Scientist: The target is the FeoB-type G domain of the Fe(2+) transporter FeoB from Leptospira interrogans serogroup Icterohaemorrhagiae serovar Lai.

Its sequence is: TFRILMAGNPNCGKSTLFNQLTGLRQKTGNYHGVTVEKAEGIFHHLDHSVKILDLPGAFSLGGSSEDKQITSRVLIGHEAGDRILFVMDASLAERSLQFLLQILELNVPVLVAVTMKDVLEKKRVQLRLDLLSNEFGILFQYVNPKNGEGIKELKDRIVSPKAF

The starting minibinder is: MLTHYERSDAAYREYKRGRAAGLTAAQVVRRFSARQRKLLVRNVTLPAQGLISDDDGLTIEQKDAAYIEVFGVD

A model of the two together, with the target as the first chain:
């Protein structure tokens, strides 16, 4: 069993994806000594149990607000065996990728879930994830938490040693 | 449109050299300044952003406007 740390910019669809992955198997509380919400859960897939911690959204490590400091502390102080599910909004890729570069320096396995593909398609534009995957050497894949597209494949990859 | 956004710059070239030499993305960017990281991100993102092809009935102007609406100016 391993733990997934969910990271990404605010409002990128991360919480919706967290809810889709964990369903009713989640709980909320606060980080010790502060009122910042702690959302954690579990999902089962292909005989694996995966714990997920949904970190506060952030634009960078080392921010000054309590929630950004919490995200930085958890990511920098990650546990052995932790993996990162990085969530990004396809329409705001540059800002998300700036944060991702900081995440990559932590030397924790990273998988990227990309949301908002439907927004791009309605406008007849695309973001080619194969090019991003090739440039960074990590896997980027689309998910749509609202309609469930890509969720099974994401779960398959989360439990696979090769995907990270 | 992609050719217009595929620009050479020092940060991107340094990144590509490191990757070709076998370094991971993390290993290359570890020594980058914040400015170099921002430039790298723009240079890897621009070629990945594009219009959906093709015989969809839209003019070039309509496709350019949609691109700018979603991704902004380069």
């Amino acid at each position: 069993t391993f733990r997934i740390l969910m990271a990404g910019n605010p409002n990128c669809g991360k919480s919706t994806l967290f809810n889709q992955l964990t369903g009713l198997r989640q709980k909320t509380g606060n980080y010790h000594g502060v009122t910042v919400e702690k959302a954690e859960g579990i999902f089962h897939h292909l005989d694996h149990s995966v714990k997920i911690l949904d970190l506060p959204g952030a634009f960078s490590l080392g921010g000054s607000s309590e929630d950004k400091q919490i995200t930085s502390r958890v990511l920098i102080g990650h546990e052995a065996g932790d993996r990162i599910l990085f969530v990004m909004d396809a329409s705001l890729a540059e800002r998300s990728l700036q944060f991702l570069l900081q995440i990559l320096e932590l030397n924790v396995p990273v998988l990227v879930a990309v949301t908002m593909k439907d927004v791009l398609e309605k406008k007849r534009v695309q973001l080619r994830l194969d090019l991003l995957s090739n440039e960074f050497g990590i896997l980027f894949q689309y998910v749509n938490p609202k309609n469930g597209e890509g969720i099974k494949e994401l779960k398959d990859r989360i439990v696979s040693p090769k995907a990270f | 449109m992609l050719t217009h956004y595929e620009r050479s710059d020092a940060a991107y070239r340094e990144y590509k050299r490191g990757r070709a030499a076998g370094l991971t993305a993390a290993q290359v960017v570890r020594r980058f300044s914040a400015r170099q990281r921002k430039l790298l991100v723009r240079n890897v993102t621009l070629p990945a952003q594009g219009l959906i092809s093709d015989d969809d009935g839209l003019t070039i102007e309509q496709k350019d406007a949609a691109y700018i609406e979603v991704f902004g100016v380069d």

Every structure and binding effect we discuss is computed rather than measured.

Following Thr45→Ile in the binder, how does the mutant compare with the starting design?

Colleague: It is predicted to bind far worse, so the start stays. In binder helix 3, Thr45 rests against target Glu94, whereas isoleucine meets target Glu135 and Phe136. Binder Tyr12 also loses its hold on Glu135, suggesting that the interface shifts unfavorably in this background.

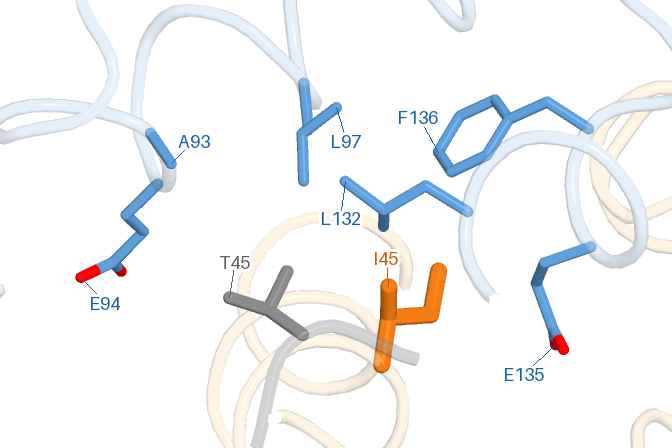
Thr45→Ile, with the old side chain gray, the new one orange, and target residues including Glu94, Glu135 and Phe136 blue. Each close-up shows one of several predicted models, with close polar atoms joined by dashes; some don't hold up in repeat predictions, and the text doesn't count them.

Scientist: If Arg42→Lys were the only difference, would binding remain the same?

Colleague: Yes, about the same in the prediction, and arginine stays. This helix 3 residue forms a salt bridge with target Glu94, which lysine hardly reaches. A new bridge from binder Asp54 to target Arg124 may compensate.

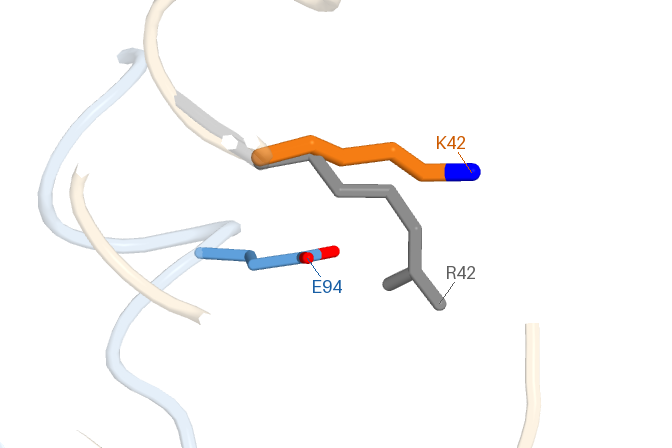
Arg42→Lys beside target Glu94.

Scientist: What is the verdict on Leu51→Pro?

Colleague: Strongly detrimental to predicted binding. The backbone of this loop leucine hydrogen-bonds to target Gln126, but with proline the binder cannot be placed reliably. Proline lacks an amide hydrogen and restricts the backbone, so it may disrupt the loop's fit.

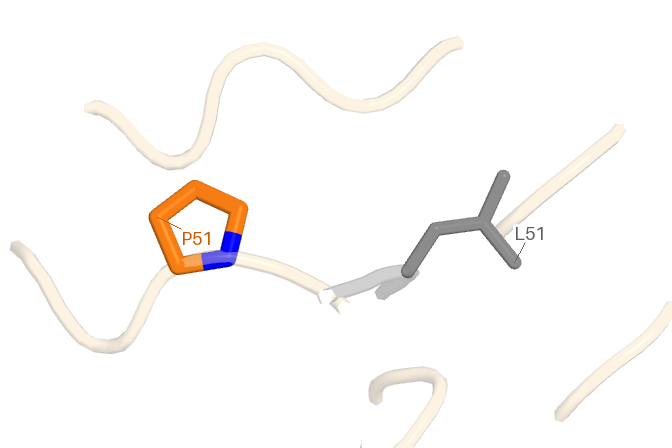
Leu51→Pro, with the old binder laid onto the new pose and no target residue close enough to draw.

Scientist: In which direction does Ala26→Gly/Arg30→Ala push binding?

Colleague: Upward, by prediction, making this the best design so far. Both sit in binder helix 2. Ala26 leans on target Leu104, while glycine only grazes it and Glu105. Arg30 scarcely meets target Glu105, while alanine settles against it. Smaller side chains may seat the helix better, though neither mutation can be credited alone.

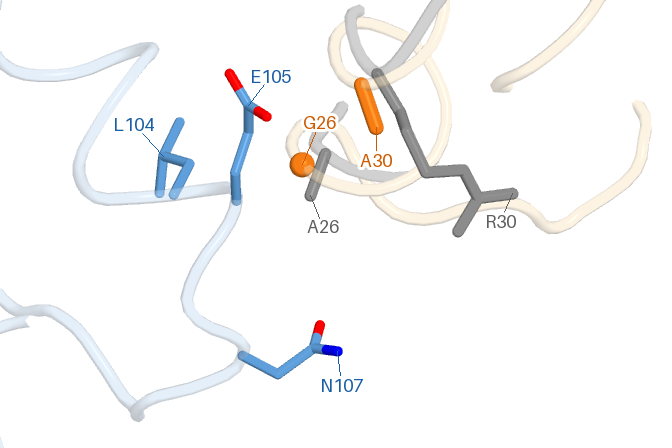
Ala26→Gly/Arg30→Ala with target Leu104, Glu105 and Asn107.

Scientist: After Tyr15→Lys, how does the binder compare with that double mutant?

Colleague: It is expected to bind far worse. Tyr15, in helix 1, lies against target Glu135 and hydrogen-bonds to its backbone. The lysine mutant has no dependable pose, so a positive charge seems a poor substitute for the ring and hydroxyl, even near a glutamate.

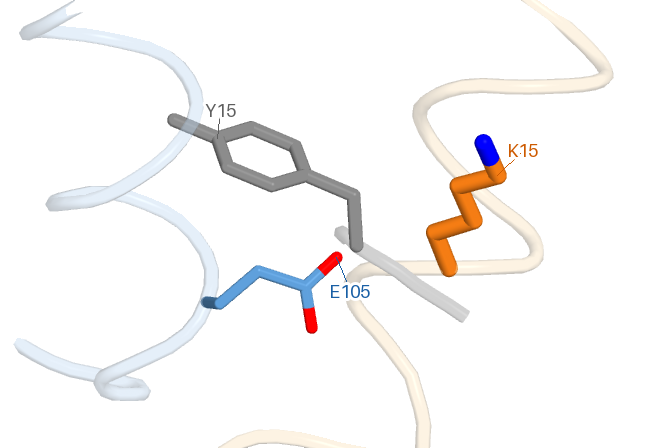
Tyr15→Lys with target Glu105, the old binder laid onto the new pose.

Scientist: With Lys38→Arg as the only change, would binding stay the same?

Colleague: Yes, computed binding is comparable, and lysine stays. Either side chain only brushes target Gln98 from helix 3. An added contact between binder Ala66 and target Lys123 brings no evident benefit.

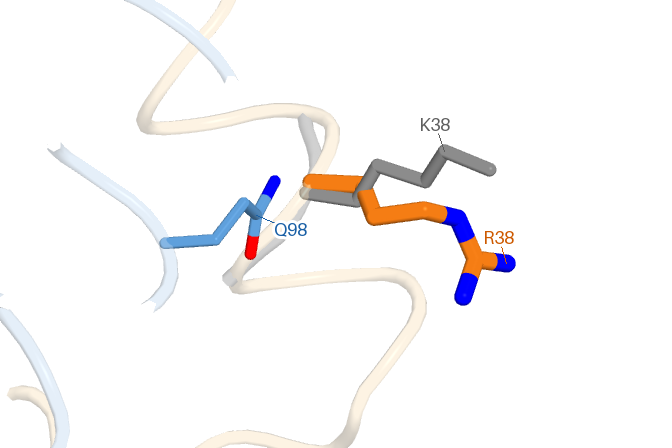
Lys38→Arg near target Gln98.

Scientist: Your verdict on Val41→Ser?

Colleague: Highly detrimental, the prediction says. Val41 nestles from helix 3 among target Glu94, Leu97, Gln98 and Leu101. With serine the binder's placement becomes uncertain, plausibly because a small polar group cannot cover those leucines as valine does.

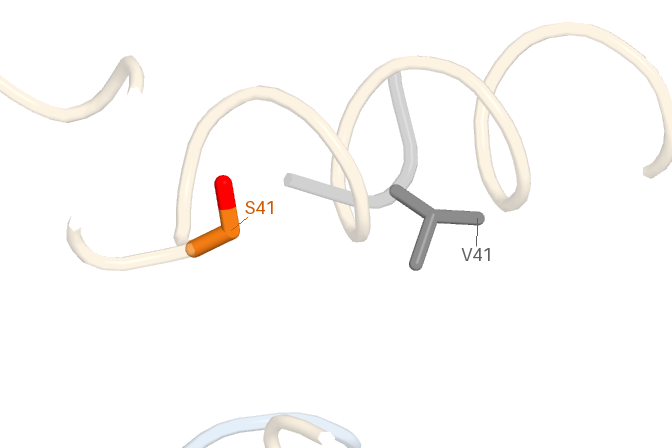
Val41→Ser, with the old binder laid onto the new pose and no target residue within drawing range.

Scientist: Which way does Pro47→Trp move binding?

Colleague: Upward in the prediction, and this becomes the best design so far. Both residues only skim target Leu131 from helix 3, so direct contact doesn't explain it. Binder Gln49 gains packing against target Val125, and binder Phe71 against target Glu94, while binder Val44, Thr45 and Ala48 lose some. Removing proline may let the helix settle differently.

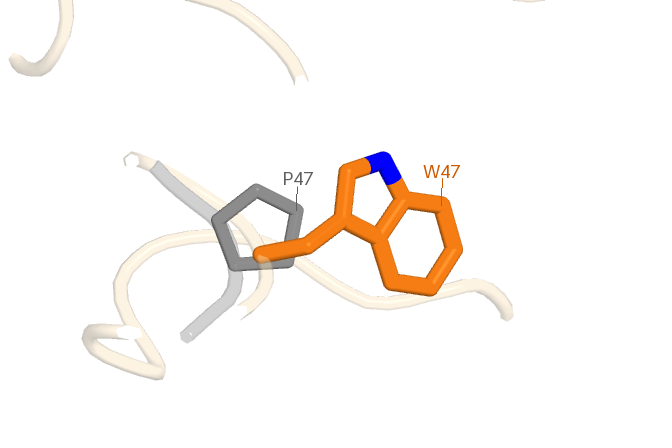
Pro47→Trp, with no target residue close enough to draw.

Scientist: Following Thr45→Ile on this new background, how does the binder compare?

Colleague: It is predicted to bind slightly better, and isoleucine is carried forward. Thr45 now hardly reaches target Ala93, Glu94 and Leu97, whereas the larger, nonpolar isoleucine fits against them. The same mutation fares far worse in the starting design, so its value depends on the intervening changes.

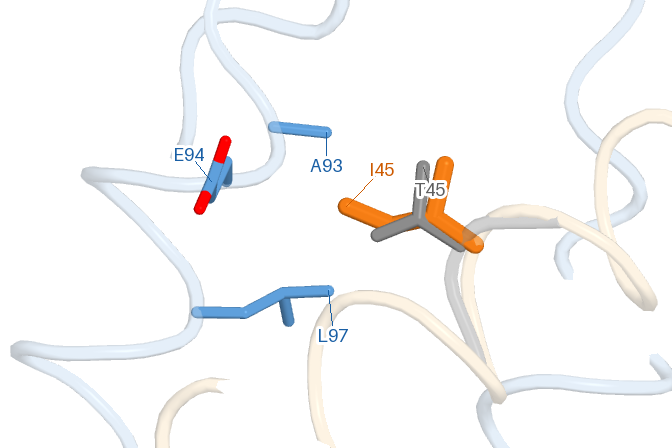
Thr45→Ile with target Ala93, Glu94 and Leu97.

Scientist: If Gln49→Leu were the only difference from the best design so far, would binding hold?

Colleague: No, predicted binding falls sharply. Leucine keeps this helix 3 position against target Val125 but loses the backbone hydrogen bond to target Gln126. Binder Trp47 gains contacts with target Leu131 and Glu135, while binder Arg42 and Phe71 lose packing against target Glu94. That wider rearrangement may be the cost.

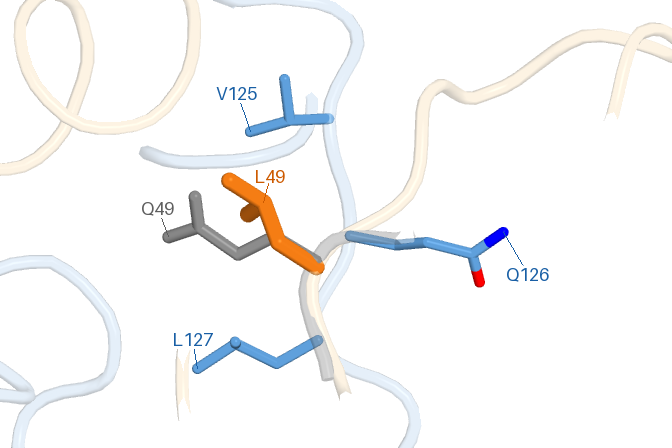
Gln49→Leu with target Val125, Gln126 and Leu127.

Scientist: What about the verdict on Arg42→Asn?

Colleague: Neutral as modelled, so arginine remains. Asparagine still touches target Glu94 without the salt bridge, and binder Lys38 forms one instead. As with lysine here, a bridge from position 42 appears dispensable.

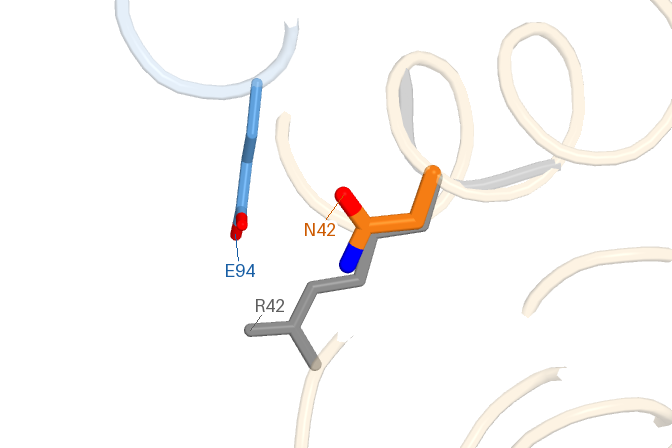
Arg42→Asn beside target Glu94.

Scientist: Where does Gly50→Val push binding?

Colleague: Far downward, by prediction. This loop glycine has little contact with target Gln126, while valine makes a backbone hydrogen bond to it. Other contacts appear too, although binder Phe71 loses its packing against target Glu94. The contacts don't explain the drop; perhaps the loop needs glycine's backbone freedom.

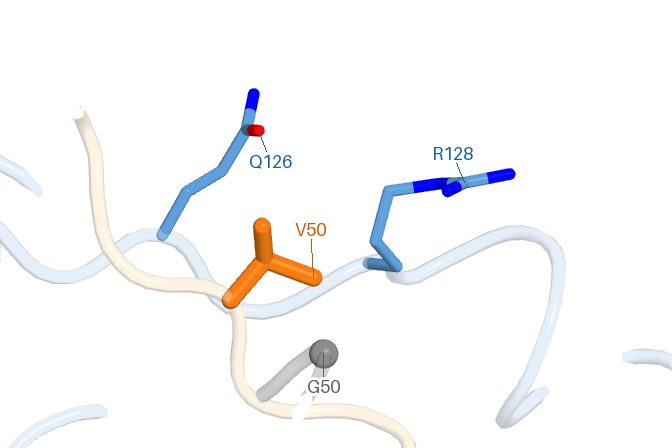
Gly50→Val with target Gln126 and Arg128.

Scientist: How does the binder compare after Ala25→Tyr?

Colleague: It is expected to bind comparably, and alanine stays. From helix 2, tyrosine keeps alanine's contact with target Phe136 and adds target Gly137. However, binder Tyr15 loses packing and binder Arg19 a hydrogen bond at target Glu135, possibly cancelling the gain.

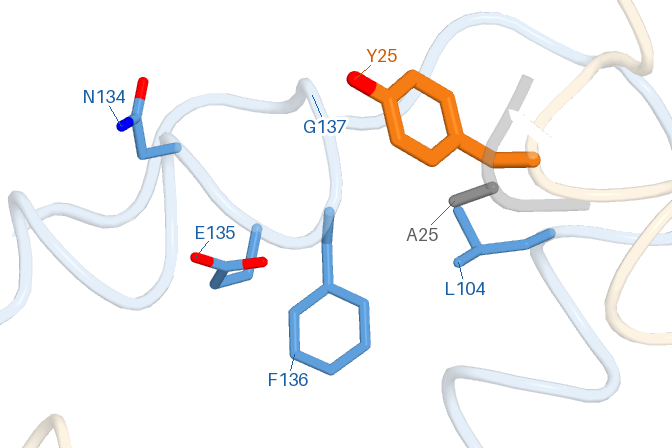
Ala25→Tyr with target residues including Glu135, Phe136 and Gly137.

Scientist: Would binding remain the same with only Gln49→Ala?

Colleague: Yes, roughly, in the prediction, so glutamine is retained. Alanine only grazes target Val125, Gln126 and Leu127, giving up glutamine's packing and backbone hydrogen bond. Losing that bond is therefore unlikely to explain leucine's result by itself; its branched bulk is a likelier cause.

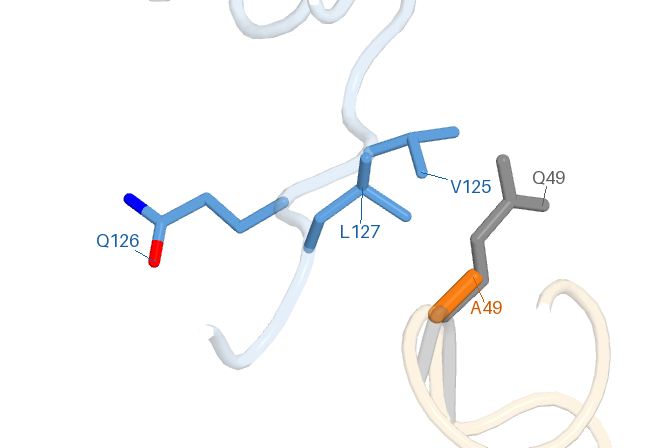
Gln49→Ala with target Val125, Gln126 and Leu127.

Scientist: And the verdict on Gln36→Glu/Gln49→Pro?

Colleague: Strongly detrimental to computed binding. Neither residue at binder position 36 contacts the target steadily. Pro49 trades target Val125 and Gln126 for packing against Leu127 and a backbone hydrogen bond to Arg128, while binder Ala30, Arg42 and Ile45 lose some packing. Proline may distort helix 3, but the two mutations' effects aren't separated.

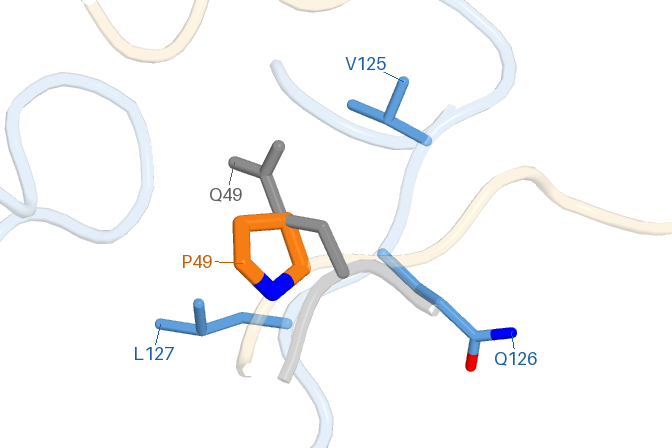
Gln49→Pro with target Val125, Gln126 and Leu127.

Scientist: In which direction does Ala30→Asn/Ile45→His take binding?

Colleague: Downward, as predicted binding goes, so neither is kept. Asn30 still meets target Glu105, but His45 holds only target Ala93, losing Glu94 and Leu97. A polar ring may suit that patch less than an aliphatic chain, though asparagine could contribute too.

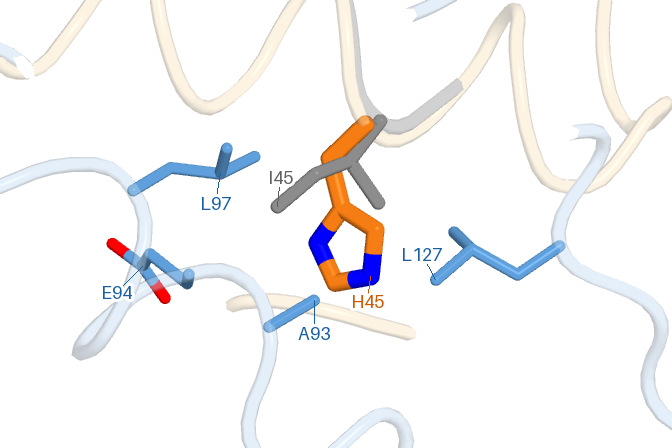
Ile45→His with target Ala93, Glu94, Leu97 and Leu127.

Scientist: Following Phe71→Ser, how does the mutant compare with the best design so far?

Colleague: Its predicted binding is similar, and phenylalanine stays. The ring lies against target Glu94 from helix 4, while serine scarcely reaches it. Binder Tyr15 also loses packing against target Glu135, apparently at little cost.

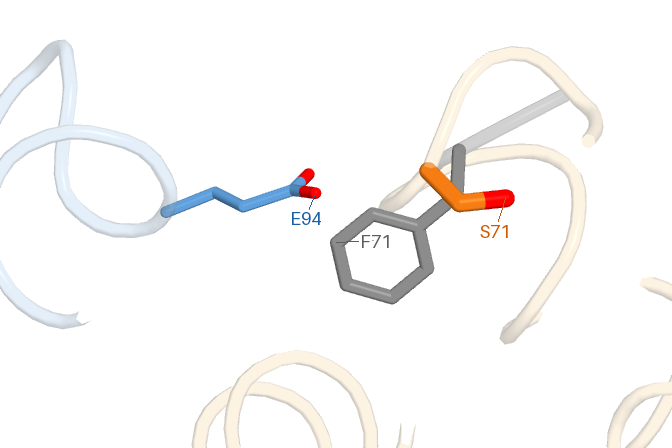
Phe71→Ser near target Glu94.

Scientist: If the sole change were Phe71→His, would binding be unchanged?

Colleague: Essentially yes, as computed, and it isn't adopted. Histidine also just brushes target Glu94, with the same loss at binder Tyr15. Together these mutants suggest that the phenyl ring adds little beside this acidic residue.

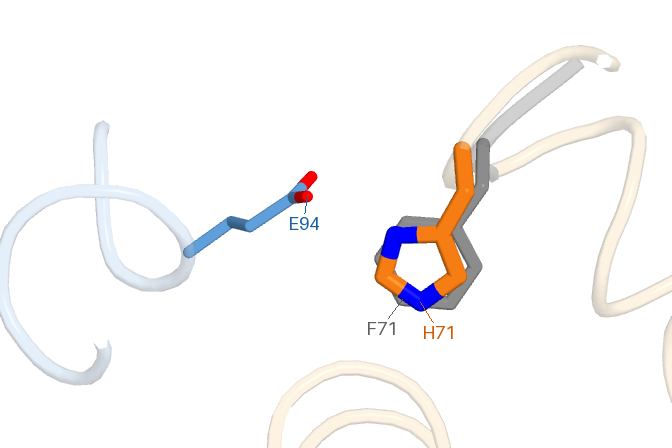
Phe71→His near target Glu94.

Scientist: What is the verdict on Ile45→Leu?

Colleague: Neutral in the prediction, so isoleucine stays. Leucine covers the same target Ala93, Glu94 and Leu97, although binder Tyr15 again loses packing. Aliphatic bulk seems to matter more here than where the chain branches.

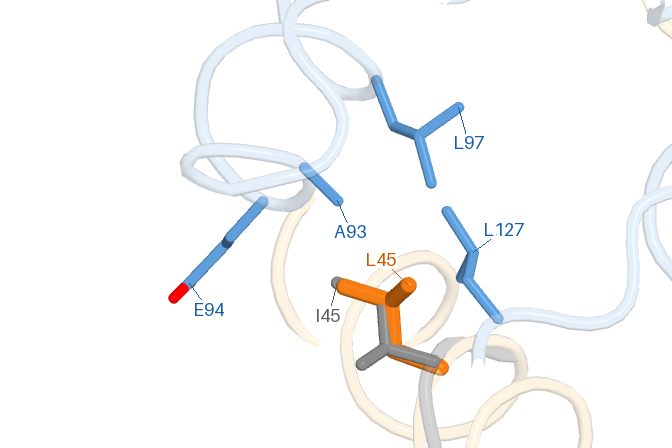
Ile45→Leu with target Ala93, Glu94, Leu97 and Leu127.

Scientist: Which design ranks best overall?

Colleague: The one carrying Ala26→Gly/Arg30→Ala/Thr45→Ile/Pro47→Trp. It is predicted to bind far better than the start, with a confidently modelled interface.

Its sequence is: MLTHYERSDAAYREYKRGRAAGLTAGQVVARFSARQRKLLVRNVILWAQGLISDDDGLTIEQKDAAYIEVFGVD

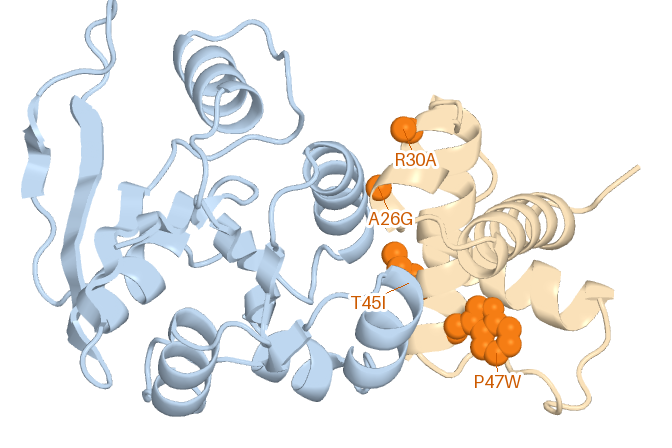
The whole final complex, with the target pale blue, the binder pale orange and side chains that differ from the start as orange spheres.

Scientist: What does this target want from a binder?

Colleague: The predictions favor aliphatic side chains on binder helix 3 facing the target helix from Ala93 to Leu101. That means valine at 41 and, once positions 26, 30 and 47 are changed, isoleucine or leucine at 45. Binder Val29 and Arg37 also cover target Leu101, and Arg37 pairs with target Glu105.

Target Glu135 is held by binder Tyr12, Tyr15, Lys16 and Arg19 through hydrogen bonds and a salt bridge, with tyrosine strongly preferred over lysine at 15. Beside it, binder Ala25 and Val44 cover target Phe136. The backbones of binder Ala48 and Gln49 bond to the target loop at Arg128 and Gln126.

On the binder, the predictions also favor small residues at 26 and 30 as a pair, tryptophan over proline at 47, glutamine or alanine at 49, and glycine at 50. Positions 25, 38, 42 and 71 tolerate the substitutions tried. The changes to avoid, on these predictions, are serine at 41, leucine at 49, valine at 50 and proline at 51, along with the pairs Gln36→Glu/Gln49→Pro and Ala30→Asn/Ile45→His.